Interviewer: How does a nanobody grip a site where a loop with exposed backbone runs into a helix that mixes greasy and charged side chains? The target is an XRE family transcriptional regulator from Limnoglobus roseus.

Target sequence: MAAEQFRVTFADKLTALRVESGLTPQQLADKTGVPLATIRRLEAGKNKRSPSWGLVVRLAAGVGVPCRVFSVCWEQEEQAGETR

Starting nanobody: QVKLQESGGGLVQPGGSLRLSCASSVPVSLLPISGWYRQAPGKQRELVAGITINGRTYYADSVKGRFTISRDDAKNTVFLQMNSLTTEDTAVYYCNAVSLVNGEETDYWGQGTQVTVSS

Designer: Burying those charges and backbone groups costs them their water, so they generally need new partners. All structures and outcomes here are model predictions, not measurements. Numbering is sequential along each chain, with no antibody scheme, and mutations are always in the binder.

At the start, binder I33 in CDR1 lies against target loop residues F6, R7 and V8. CDR2 spans that loop and the helix around target D12 and T15, while binder L100 in CDR3 meets target K13 and L17.

Interviewer: What happens with T52F, I53G, N54S and R56E, all in CDR2?

Designer: Predicted affinity decreases sharply, and no reliable pose emerges. In the starting design, binder N54 hydrogen-bonds to target T15 and the backbone of A11 and E43, and binder R56 forms a salt bridge with target D12. Glutamate could repel D12, but no single mutation can be blamed.

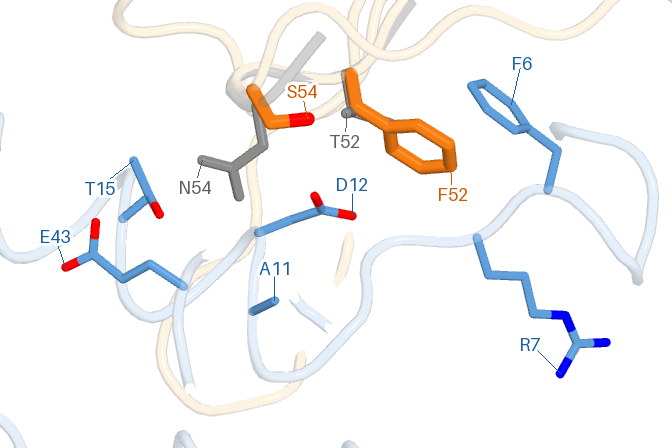
T52F and N54S laid onto the earlier pose near target F6, D12 and T15, with old side chains gray, new ones orange and target residues blue. Dashes in these pictures mark polar contacts in a single prediction; the text follows the consensus of the predictions, so the two can differ.

Interviewer: What about L30V in CDR1 with T52L, I53V and N54L?

Designer: The predicted effect is strongly negative, again without a trustworthy pose. Leucine cannot make the side-chain hydrogen bonds of binder N54, which may be part of the cost. The starting design remains the running best.

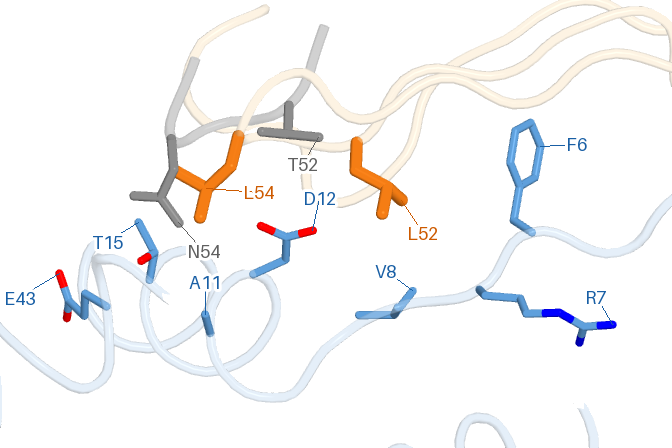
N54L and T52L near target D12, T15 and E43.

Interviewer: And L30R alone?

Designer: Predicted affinity increases, making this the running best. Arginine rests on target V19 as leucine does, so the contacts leave the gain unexplained, though its charge may suit neighbouring target E20.

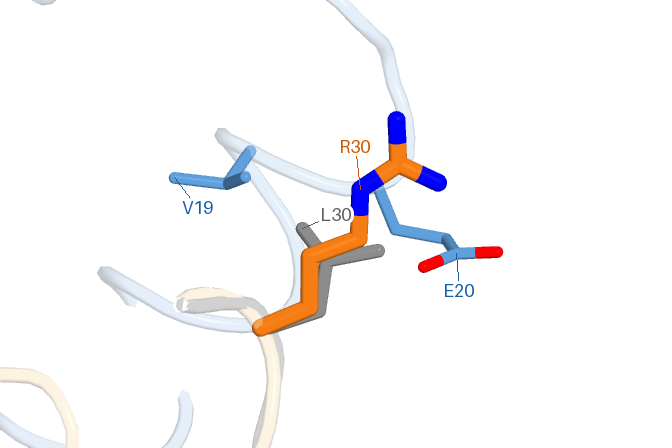
L30R beside target V19 and E20.

Interviewer: How does T57W in CDR2 fare with G103S, E105G and D107Y in CDR3?

Designer: The combination is predicted to be very harmful. Binder E105's packing on target V8 disappears, as does binder D107's hold on target M1, and binder Y58 lets go of target Q5. The tryptophan only grazes target F6. A looser grip on the target loop is a plausible cause.

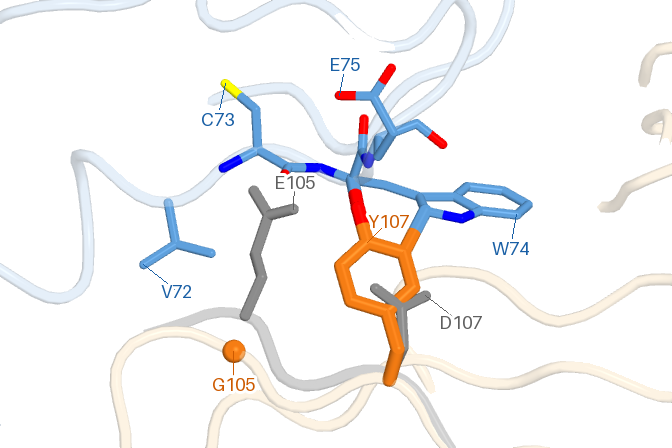
D107Y and E105G, with the old binder laid onto the new pose, near target V72, C73, W74 and E75.

Interviewer: What does L100M do in CDR3?

Designer: Predicted affinity decreases. Both side chains lie against target K13 and L17, so the contacts offer no explanation.

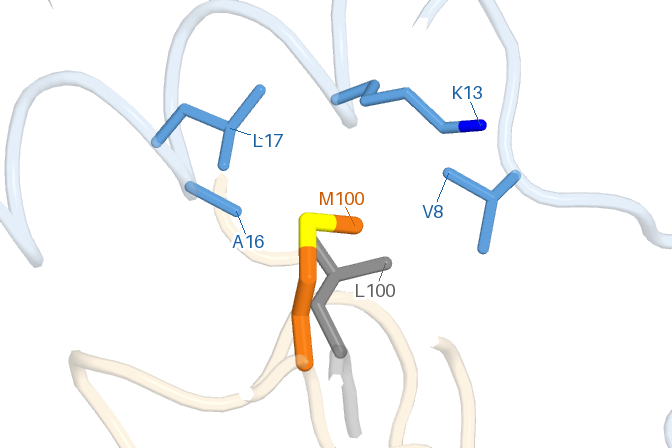
L100M near target K13, A16 and L17.

Interviewer: And I33V in CDR1?

Designer: Its predicted effect is negative. Valine, one carbon shorter, keeps target F6 and V8 but no longer reaches R7, suggesting a poorer fit along the loop.

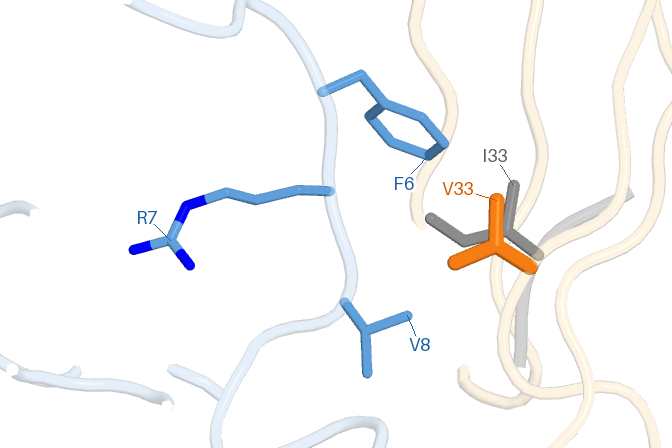
I33V beside target F6, R7 and V8.

Interviewer: What about its neighbour, S34M?

Designer: That is predicted to be harmless, with no real gain. Neither side chain makes lasting contact with the target. The running best still carries only L30R.

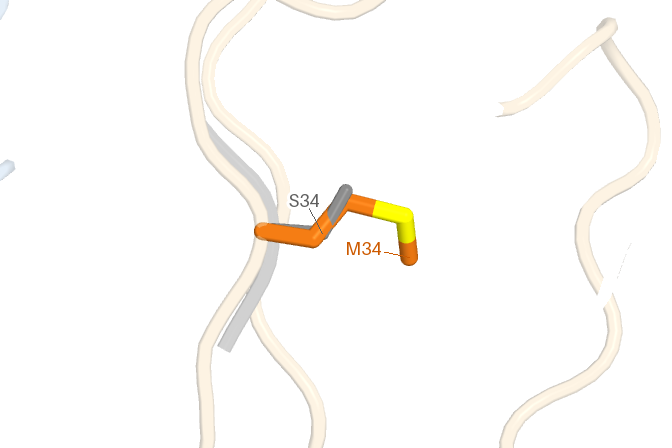
S34M, with no target residue close enough to be drawn.

Interviewer: Suppose T52S and Y58E in CDR2 come with V101F in CDR3?

Designer: Together they are predicted to be helpful, and this variant becomes the running best. Binder position 52 trades packing on target F6 and D12 for a hydrogen bond to D12, a natural partner for a hydroxyl. Binder E58 gives up target Q5 but keeps F6, and binder F101 finds no stable partner. Elsewhere, binder Y37 bonds to the target F6 backbone, and binder L47 and V98 settle against target Q5 and V8, respectively. The loop may be better seated, but the credit is shared.

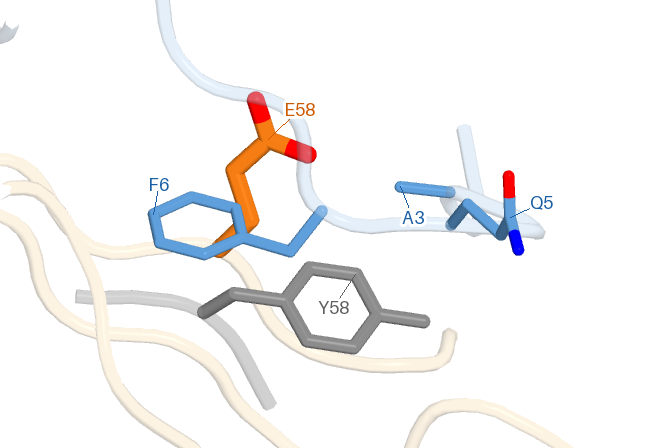
Y58E near target A3, Q5 and F6.

Interviewer: What comes of S52G, R56K, Y59D and G103R?

Designer: Predicted affinity decreases steeply, and the pose shifts. Binder R103 gains hydrogen bonds to target S21 and the V63 backbone. However, glycine drops the bond to target D12, and lysine, though still positive, keeps none of arginine's contacts with target F6, R7 and D12. The new bonds apparently cannot compensate.

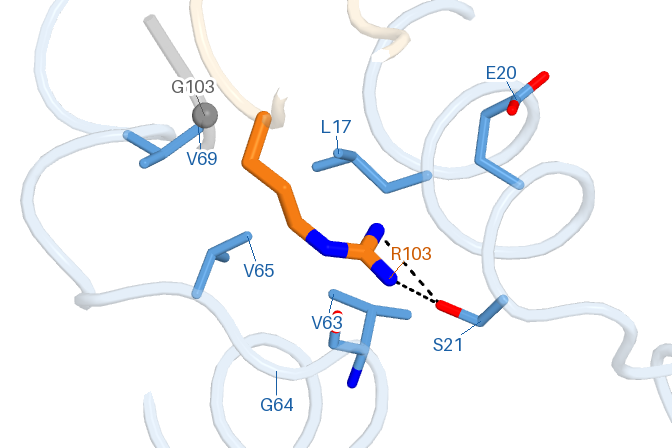
G103R near target S21, V63 and V65.

Interviewer: How about P32A and S34M in CDR1, with L100M and D107G in CDR3?

Designer: The predicted effect is positive, so all four join the running best. Binder A32 keeps target V8 but releases A16, which binder M100 now covers along with K13 and L17. Binder R30 gains a salt bridge to target E20, and binder F101 leans on that same glutamate. Positions 34 and 107 have little or no contact. Since L100M alone is predicted to be harmful earlier, its value may depend on context, perhaps on room left by the proline.

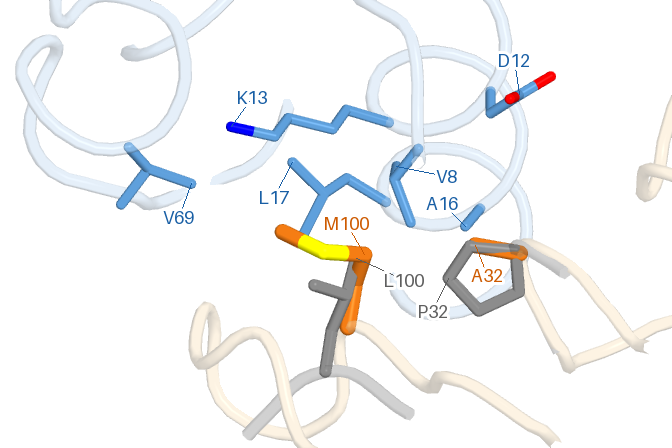
L100M and P32A around target V8, K13, A16 and L17.

Interviewer: And R30L, I33T and V98I?

Designer: Predicted affinity is essentially unchanged, and the running best stays. The salt bridge to target E20 goes, threonine misses target R7, and isoleucine keeps target V8. A new bond from the backbone of binder N102 to target E20 may offset the losses, so neither lost contact looks indispensable.

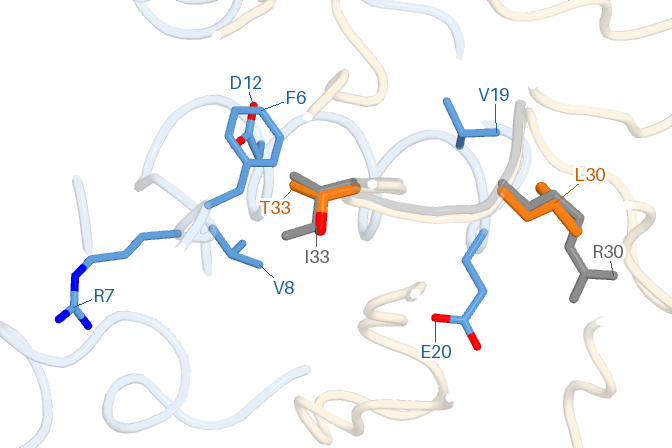
I33T and R30L near target F6, R7, V8, V19 and E20.

Interviewer: What does G50R do in CDR2?

Designer: It is predicted to be harmful. Glycine only brushes target F6, while arginine bonds to the target R7 backbone. But binder A32 loses target V8, and binder I33 and Y37 lose their contacts with F6. The large side chain probably displaces the loop.

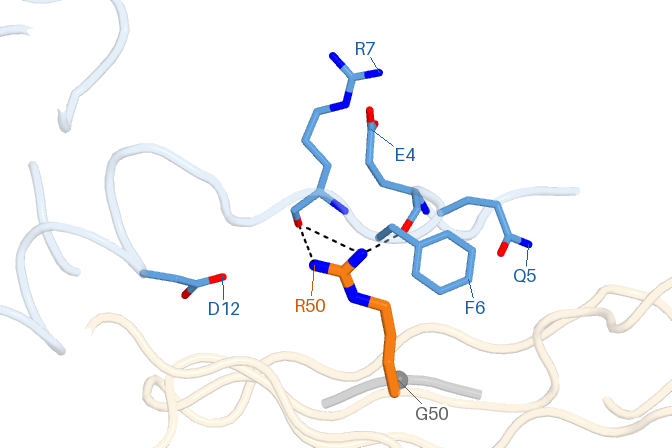
G50R near target F6, R7 and D12.

Interviewer: What about R30E, A32Y and R56A?

Designer: Predicted affinity decreases markedly. Binder Y32 spreads over target V8, D12, K13 and A16, yet the salt bridges to target E20 and D12 both vanish, and several loop contacts go too. Extra packing seems a poor exchange for leaving these acids without positive partners.

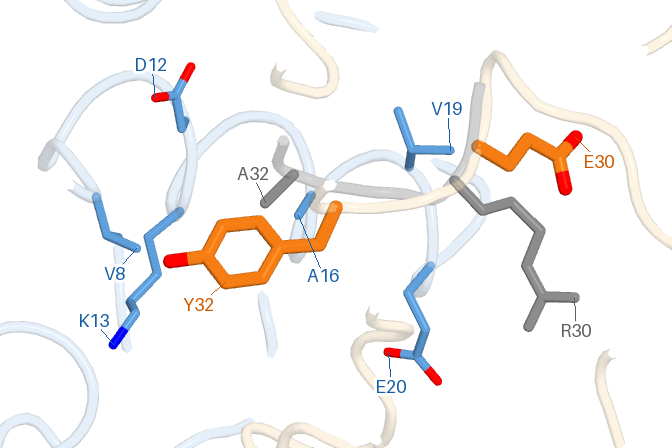
A32Y and R30E near target V8, D12, K13, A16 and E20.

Interviewer: And I33F, I53L and G103S?

Designer: The predicted effect is heavily negative, with no dependable pose. In the running best, binder I33 fits the target loop and binder I53 fits target D12, T15 and A16. The replacements are also hydrophobic, so shape may matter, though the mutations cannot be separated.

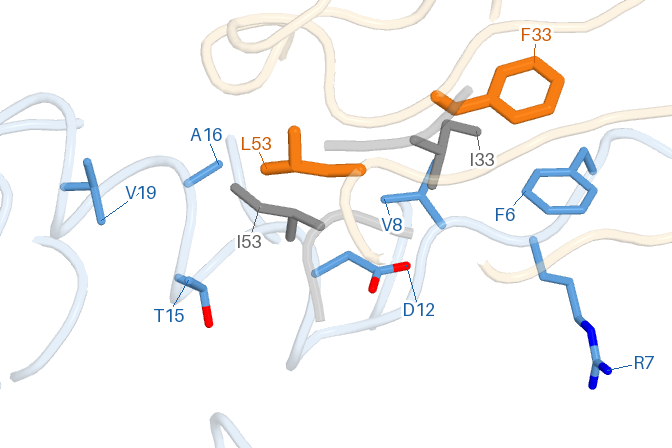
I33F and I53L near target F6, V8, D12, T15 and A16.

Interviewer: How does G50D fare?

Designer: Predicted affinity decreases. Aspartate merely skims target R7, forming no salt bridge. Binder A32 slides from target V8 to D12, and binder I33 loses target R7 and V8, again suggesting a disturbed loop.

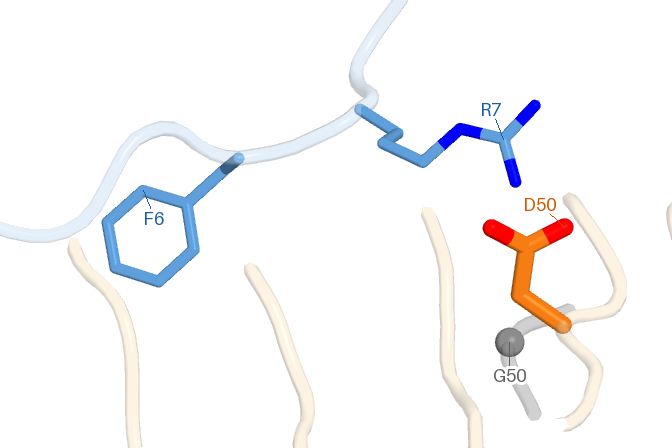
G50D beside target F6 and R7.

Interviewer: And G50Y?

Designer: The predicted effect is negative. Tyrosine lies against target F6, but binder R56 loses that contact, binder I33 loses target R7, and binder L47 loses target Q5. Positive, negative and aromatic replacements all cost neighbouring contacts, so the likely problem is space.

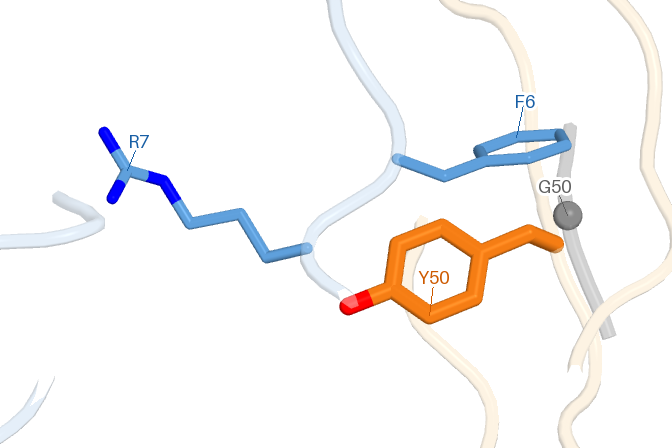
G50Y beside target F6 and R7.

Interviewer: What happens with S29T, R30K, I53V and R56E?

Designer: This variant is predicted to be highly harmful. Position 29 stays peripheral, lysine fails to keep the bridge to target E20, and valine falls short of target A16. Binder E56 abandons target F6, R7 and D12, and binder S52 also loses its bond to D12. Charge repulsion may contribute.

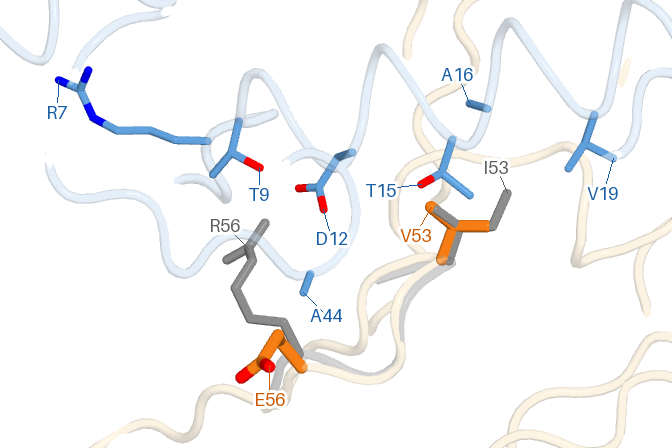
I53V and R56E near target R7, D12, T15, A16 and A44.

Interviewer: Which design is best overall?

Designer: The one carrying L30R, P32A, S34M, T52S, Y58E, L100M, V101F and D107G. Its predicted affinity increases greatly over the start, and its interface is modelled with confidence.

Final nanobody: QVKLQESGGGLVQPGGSLRLSCASSVPVSRLAIMGWYRQAPGKQRELVAGISINGRTEYADSVKGRFTISRDDAKNTVFLQMNSLTTEDTAVYYCNAVSMFNGEETGYWGQGTQVTVSS

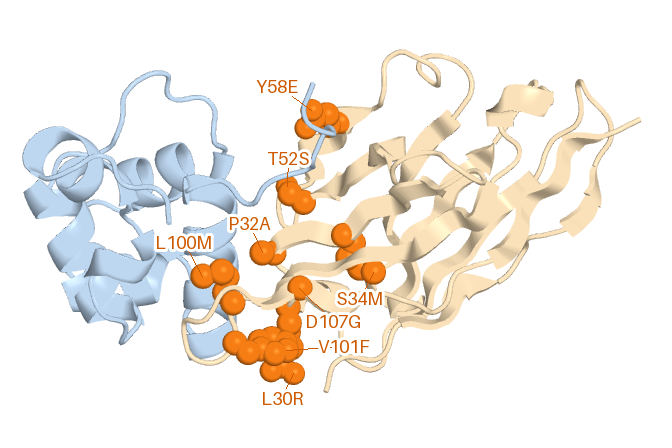
The final complex, with the target pale blue, the binder pale orange and side chains that differ from the start as orange spheres.

Interviewer: So what does this target want from a binder?

Designer: Along target F6, R7 and V8, the predictions favor close hydrophobic packing from binder I33, supported by A32, L47 and V98, with binder Y37 bonding to the backbone. On the helix, they favor polar partners: binder R56 and S52 for target D12, binder N54 for target T15 and, less essentially, binder R30 for target E20. Binder I53 and, in this context, M100 supply greasy cover around target A16, while binder E105 pairs with target K13.

They argue against giving binder position 50 a side chain like those tried, or trimming I33 to valine. Every variant replacing binder I53, N54 or R56 also suffers a large predicted loss, although always alongside other mutations. New contacts are a poor bargain when they unseat the target loop.